The target is the ribonuclease E inhibitor RraB from Campylobacter curvus.

Target sequence: MQNFKVLRNLADNGDNASLPRDVDHFIDFDSEKDMENFGQKIEQIGYKILSKQSPREDLKKFSINIMRNQNLENIDEDTWELINLAKDFNGVYDGWGCPIAK

Starting minibinder sequence: SLEEIKKLIEEKVKEGEPVRIKLGSEKEIDEVLEIVKEVKEKNKDKEFDIFIIVLNRLIHIYIEVK

Here is the predicted structure of the unmutated complex.
Amino acid sequence: MQNFKVLRNLADNGDNASLPRDVDHFIDFDSEKDMENFGQKIEQIGYKILSKQSPREDLKKFSINIMRNQNLENIDEDTWELINLAKDFNGVYDGWGCPIAK
Amino acid sequence: SLEEIKKLIEEKVKEGEPVRIKLGSEKEIDEVLEIVKEVKEKNKDKEFDIFIIVLNRLIHIYIEVK
């Protein structure tokens, strides 16, 4: 994970990693059922589901976008937890995104 | 190039359209954000929402203009 380097460069531009913000996470699944089961579990632990997408013409993946208001200080731990949880439902964690300094 | 990135951002801001900049590495974050600051100074009547997206070691800066 290159998260530490990203956080360092954001801080150099005035971003405060301790400031809570809406952080999106992206997870892909081969199976709609697994995506739905993941979604039910992820809501139980405090994430909001923002969107779900069915496979496109050349992409055979179901995708879910989840969000939680959180700081970035523990983003490595958060992403690791989501990687492991996605694996439990046969999914693949793709990454994260969030708003930054304006 | 940075000149091409600046021109693209200026064009999309003028059009009121979002723009997504793929970075070669985390080192380019500072350079691109400095460009965004310059464009914001020329467009003070507009509100900018700036996002970072980190996908499989790929970094994007996503800019929305309101």

All structures and binding effects described here are computed predictions, not measurements.

## Step 1: Asn56 to Ser

Does the binder with Asn56 to Ser outperform the starting design? No, it is predicted to bind far worse. Asn56 sits in a binder loop, where its backbone hydrogen-bonds to that of target Asp94. With serine, the binder has no reliable placement on the target. Serine could make the same backbone bond, so that contact alone does not explain the loss.

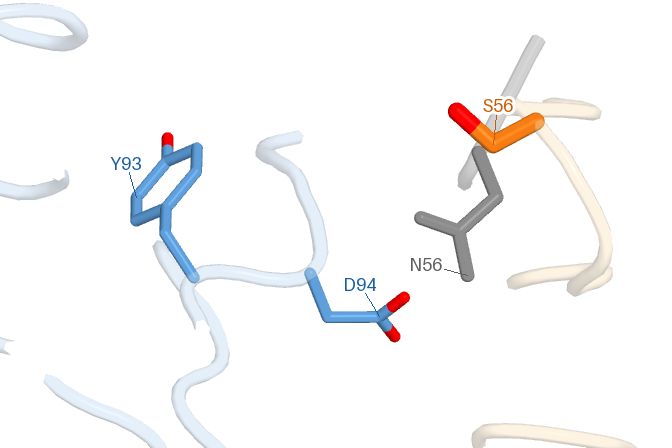
Binder Asn56 (gray) to Ser (orange), with target Tyr93 and Asp94 in blue. In every panel, a dashed line is a polar contact in that particular model; a bond that most other predictions lack is treated as absent in the text.

## Step 2: Arg57 to Thr

Does Arg57 to Thr leave binding intact? No, predicted binding is severely impaired. Arg57, in the same binder loop, rests against target Gln2, and the threonine variant yields no convincing complex. A side chain that branches close to the backbone may suit the loop's shape poorly.

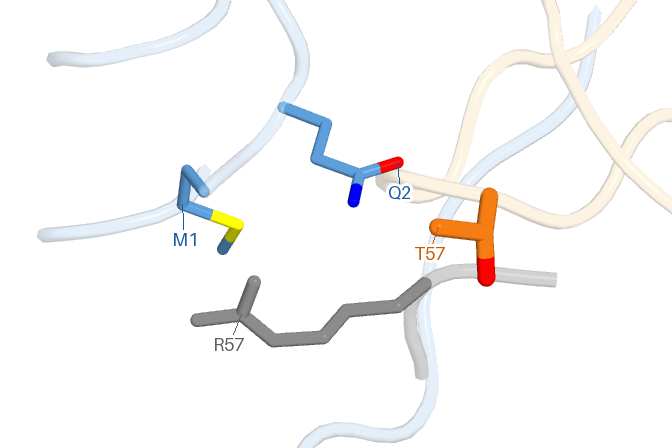
Arg57 to Thr, overlaid on the earlier design's pose, near target Met1 and Gln2.

## Step 3: Ile29 to Leu

Would dropping Ile29 to Leu mean missing a better binder? No, modelled binding declines sharply. Ile29, on the binder's second helix, nestles against Val6 and Asn9 of a target helix. With leucine, the binding arrangement becomes uncertain. The two side chains are alike in size and hydrophobicity, which suggests that shape matters here.

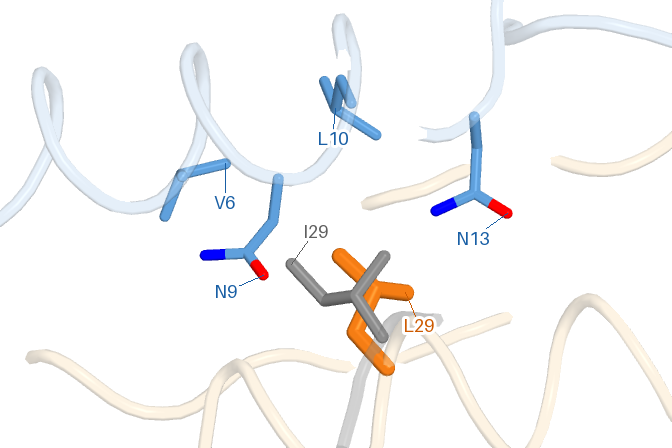
Ile29 to Leu, overlaid on the earlier design's pose, with target Val6, Asn9, Leu10 and Asn13.

## Step 4: Ile52 to Tyr

Is Ile52 to Tyr harmful or helpful? Harmful, according to the prediction. Ile52 lies on the binder's second strand, pairing its backbone with target Cys98 while its side chain meets target Leu10 and Ile100. The variant cannot be placed reliably, perhaps because a large ring with a polar tip fits this hydrophobic patch badly.

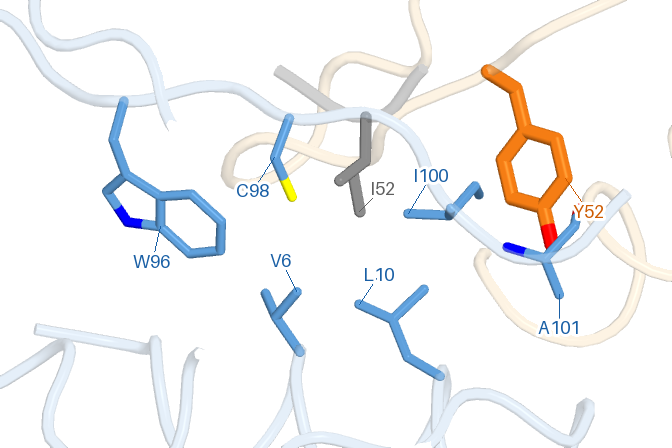
Ile52 to Tyr, overlaid on the earlier design's pose, among target residues including Leu10, Cys98 and Ile100.

## Step 5: Asp30 to Asn

Is it fair to say that Asp30 to Asn outperforms the running best, still the starting design? Yes, it is predicted to bind better, and it is carried forward. Both side chains reach from the binder's second helix to hydrogen-bond with target Asn13, and binder Glu34 now bonds to Asn13 too. Removing a negative charge one helical turn away may let Glu34 approach the same partner.

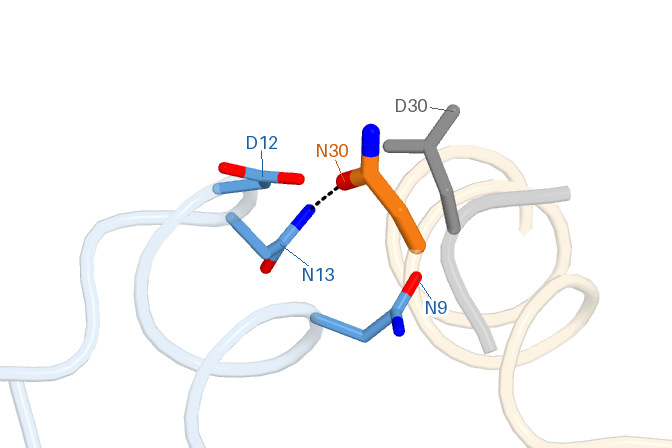
Asp30 to Asn, with target Asn9, Asp12 and Asn13.

## Step 6: Glu26 to Phe

Does binding survive Glu26 to Phe? No, it is computed to be far weaker. Glu26, on the binder's second helix, lies against target Lys5 and Val6, and its backbone hydrogen-bonds to target Asn9. The variant has no well-defined bound position. Losing a negative charge near Lys5 might be costly in this particular design, but the contacts do not settle the cause.

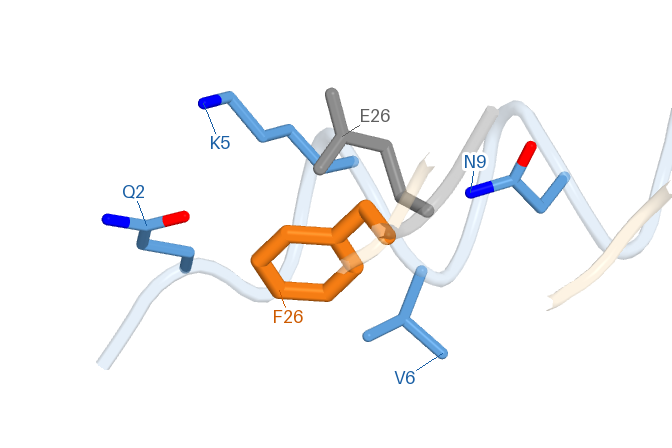
Glu26 to Phe, with target Gln2, Lys5, Val6 and Asn9.

## Step 7: Leu55 to Lys

Would passing over Leu55 to Lys mean missing a better binder? Yes, predicted binding improves, and Lys55 joins Asn30 in the running best. Leu55, on the binder's second strand, contacts target Phe26 and Asp94. Lysine keeps both contacts and adds a salt bridge to Asp94. It probably suits this mixed surface by offering a hydrocarbon stem to the ring and a positive tip to the acid.

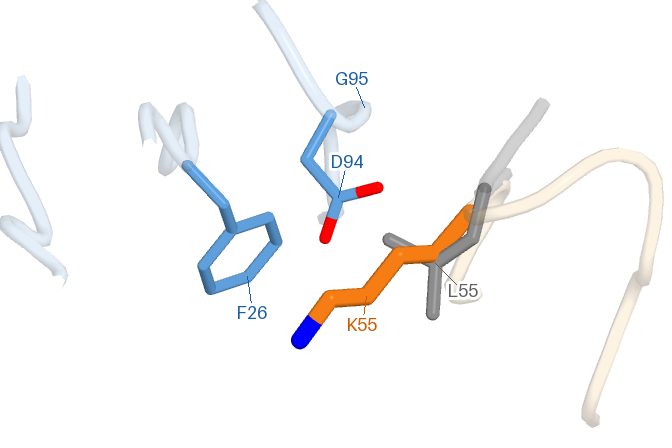
Leu55 to Lys, with target Phe26, Asp94 and Gly95.

## Step 8: Ile53 to Met

Does Ile53 to Met help or harm? It greatly harms modelled binding. Binder Ile53 only grazes target Trp96 and Gly97, yet methionine leaves no dependable complex. Such light contacts do not explain so large a loss. Isoleucine favors strand conformations, so it may help hold the binder's second strand in shape.

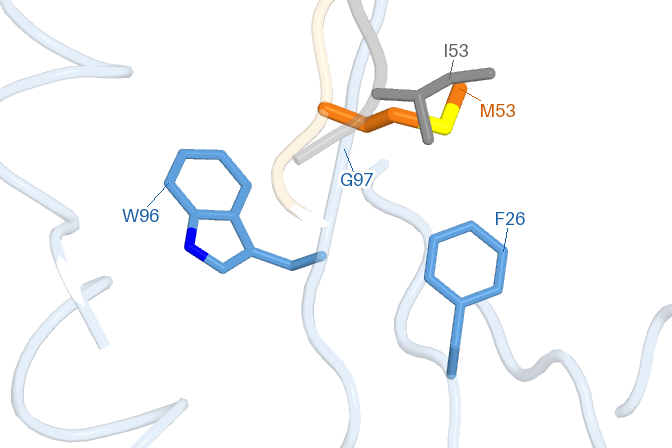
Ile53 to Met, with target Phe26, Trp96 and Gly97.

## Step 9: Glu34 to Pro

Does the Glu34 to Pro variant beat the running best? No, predicted binding is on par, and Glu34 stays. At this helix position, proline gives up the hydrogen bond to target Asn13 and merely brushes it. Binder Val54 also loses touch with target Val6. However, binder Asn30 settles against target Asn9 and gains hydrogen bonds to it and to target Asp12, so gains and losses plausibly cancel.

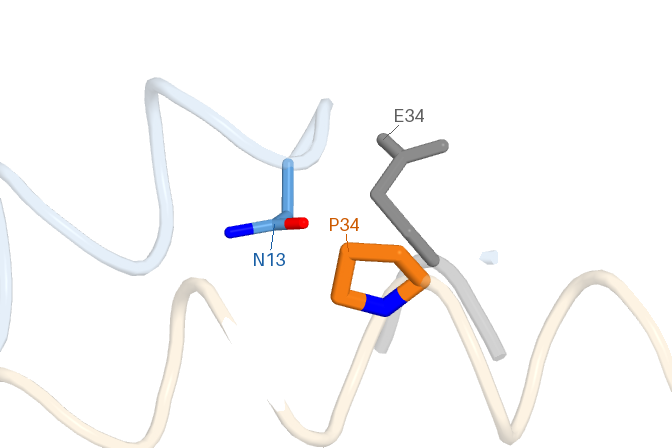
Glu34 to Pro, beside target Asn13.

## Step 10: Glu26 to Tyr and Lys55 to Asn

Do Glu26 to Tyr and Lys55 to Asn together leave binding intact? No, expected binding falls steeply. In the running best, Glu26 meets target Lys5, Val6 and Asn9, while Lys55 forms the salt bridge with target Asp94. The variant finds no trustworthy placement. Neutral asparagine cannot keep that bridge, and tyrosine puts a ring in place of an acid, but either mutation or both could be responsible.

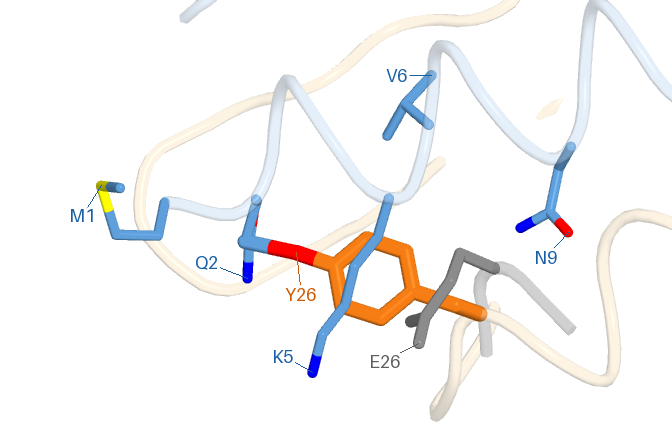
Glu26 to Tyr, with target Met1, Gln2, Lys5, Val6 and Asn9.

## Step 11: Ile52 to His and Lys55 to Tyr

Would discarding the pair Ile52 to His and Lys55 to Tyr forfeit a better binder? No, it is predicted to bind far worse. Histidine puts a polar ring where isoleucine meets target Leu10 and Ile100, and tyrosine removes the charge that pairs with target Asp94. No clear bound arrangement emerges. Both changes to the binder strand could hurt, and their effects cannot be separated.

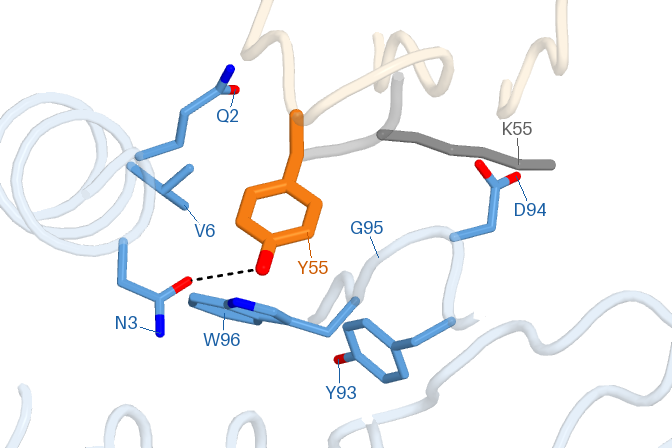
Lys55 to Tyr, with target residues including Tyr93, Asp94, Gly95 and Trp96.

## Step 12: Arg57 to Leu

Is Arg57 to Leu harmful or helpful? Neither, apparently: computed binding is about the same, and Arg57 stays. In the running best, this loop arginine has no consistent partner on the target, while leucine leans on target Gln2 to no evident benefit. The positive charge seems dispensable, which fits the idea that threonine's difficulty in step 2 is one of shape.

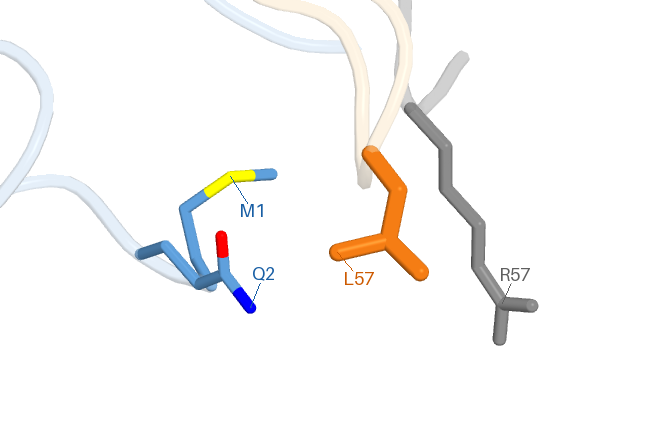
Arg57 to Leu, near target Met1 and Gln2.

## Step 13: Ile52 to Met

Does the Ile52 to Met variant outperform the running best? No, its predicted binding falls far short. Methionine is hydrophobic, as target Leu10 and Ile100 are, yet the binder's position becomes uncertain. Taken with the tyrosine result, this suggests that the site needs isoleucine's compact, branched shape, which may also steady the backbone pairing with target Cys98.

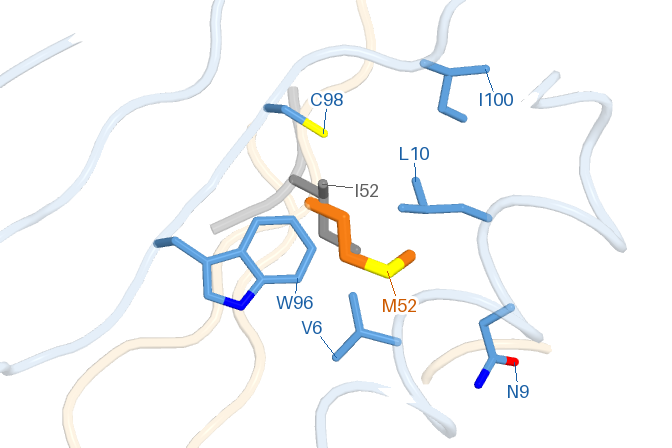
Ile52 to Met, among target residues including Leu10, Trp96, Cys98 and Ile100.

## Step 14: Asn56 to Lys

Does Asn56 to Lys leave binding intact? Yes, modelled binding is essentially untouched, and the running best stays as it is. The binder loop loses its backbone hydrogen bond to target Asp94, and lysine only skims target Val92, Tyr93 and Asp94. A positive charge near that acid may compensate, although no new salt bridge appears.

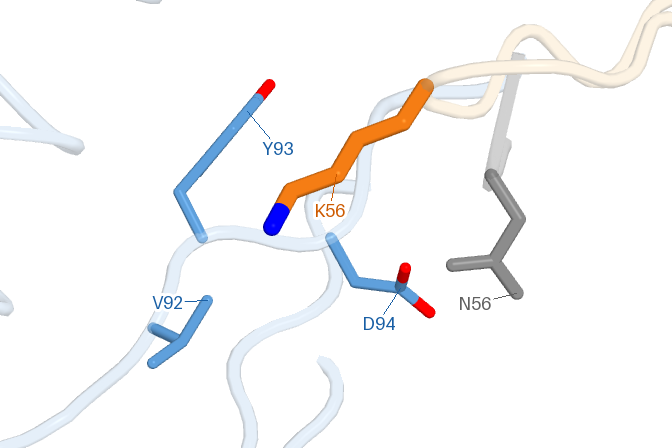
Asn56 to Lys, with target Val92, Tyr93 and Asp94.

## Step 15: Asn56 to Ser

With Asn30 and Lys55 now in the binder, would skipping Asn56 to Ser mean missing an improvement? Yes, it is predicted to bind better, and it is carried forward. Serine keeps the backbone pairing with target Asp94 and adds further hydrogen bonding to it through both backbone and side chain.

The same mutation is strongly disfavored in step 1. One possible reason for the difference is that neighboring Lys55 now holds Asp94 where the short hydroxyl side chain can reach it, though binder position 30 has changed too.

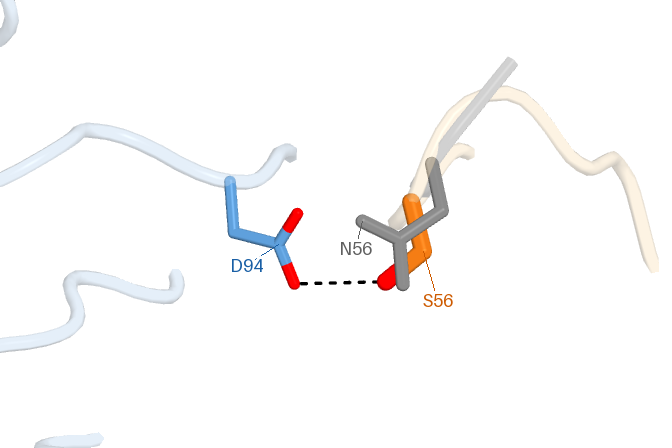
Asn56 to Ser, beside target Asp94.

## Step 16: Ile29 to Thr

Is Ile29 to Thr a help or a hindrance? A large hindrance to predicted binding. Binder Ile29 now touches target Val6, Asn9 and Leu10, whereas the smaller, more polar threonine reaches only Asn9. Nearby, binder Glu26 trades its contacts with target Lys5 and Asn9 for a salt bridge to target Arg8. Binder Asn30 shifts its hydrogen bond from target Asn13 to Asn9, which binder Ile52 also comes to touch. These new contacts apparently cannot replace the lost hydrophobic fit.

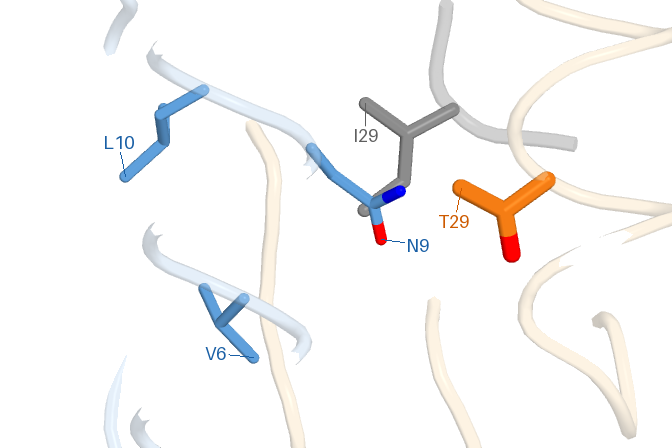
Ile29 to Thr, with target Val6, Asn9 and Leu10.

## Step 17: Glu26 to Phe and Glu34 to Lys

Do Glu26 to Phe and Glu34 to Lys together outperform the running best? Yes, predicted binding improves, and both are kept. Binder Phe26 retains the contact with target Lys5 and the backbone hydrogen bond to target Asn9, and spreads across target Met1, Gln2 and Val6. Binder Val54 also gains contact with Met1. Further along the binder helix, Lys34 loses glutamate's hydrogen bond to target Asn13 and scarcely reaches that residue.

The ring's broader coverage may help, but neither mutation is tested alone in this background. Since Glu26 to Phe fares badly in step 6, its acceptance here probably depends on Lys34, Lys55, Ser56 or some combination of them.

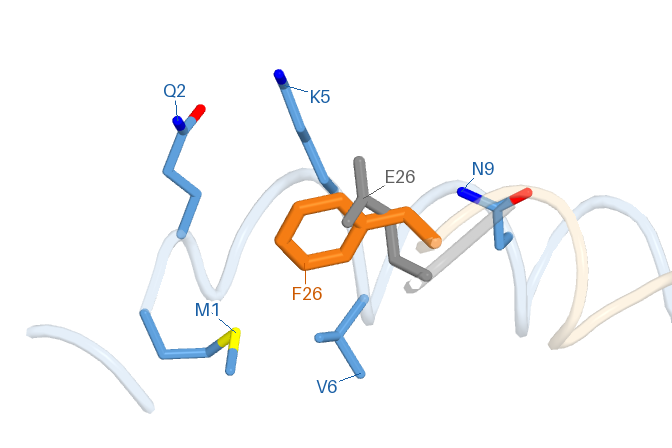
Glu26 to Phe, with target Met1, Gln2, Lys5, Val6 and Asn9.

## What this target wants from a binder

The overall best design carries Glu26 to Phe, Asp30 to Asn, Glu34 to Lys, Leu55 to Lys and Asn56 to Ser. Its interface is modelled with confidence, and it is predicted to bind far better than the starting design.

Final sequence: SLEEIKKLIEEKVKEGEPVRIKLGSFKEINEVLKIVKEVKEKNKDKEFDIFIIVKSRLIHIYIEVK

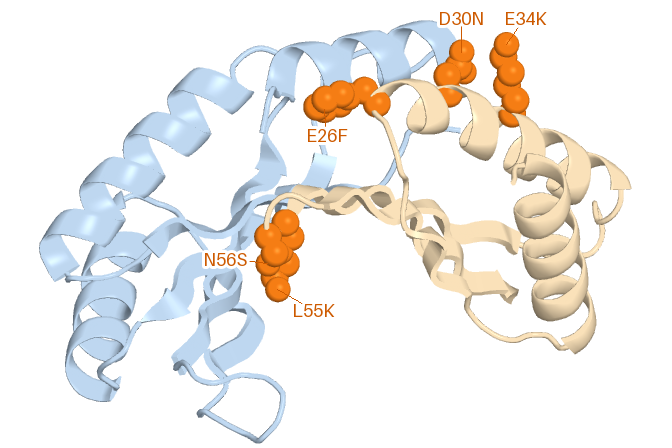
The final complex, with the target in pale blue, the binder in pale orange and the side chains that differ from the start as orange spheres.

The predictions favor a binder strand that pairs with the target's own, with binder Ile50, Ile52 and Val54 making backbone hydrogen bonds to target Ile100, Cys98 and Trp96, respectively. Isoleucine is preferred at binder positions 52 and 53. Where the strand turns into a loop, the favored pair is a positive Lys55 and a small, hydrogen-bonding Ser56, both engaging target Asp94.

On the binder helix, the predictions favor hydrophobic Ile29 against target Val6 and Leu10, and a neutral amide at position 30 facing target Asn13, which the unchanged Leu33 also contacts. An aromatic Phe26 covers the target's N-terminus, but is favored only alongside the other retained mutations. Binder positions 34 and 57 appear to allow some variety.

The changes to avoid, by these predictions, are leucine or threonine at binder position 29, rings or methionine at 52, methionine at 53 and threonine at 57. Removing the charge at 55 also looks risky, though that evidence comes from paired mutations. Preferences at positions 26 and 56 depend on the rest of the binder, so those mutations are best judged in the design that will carry them.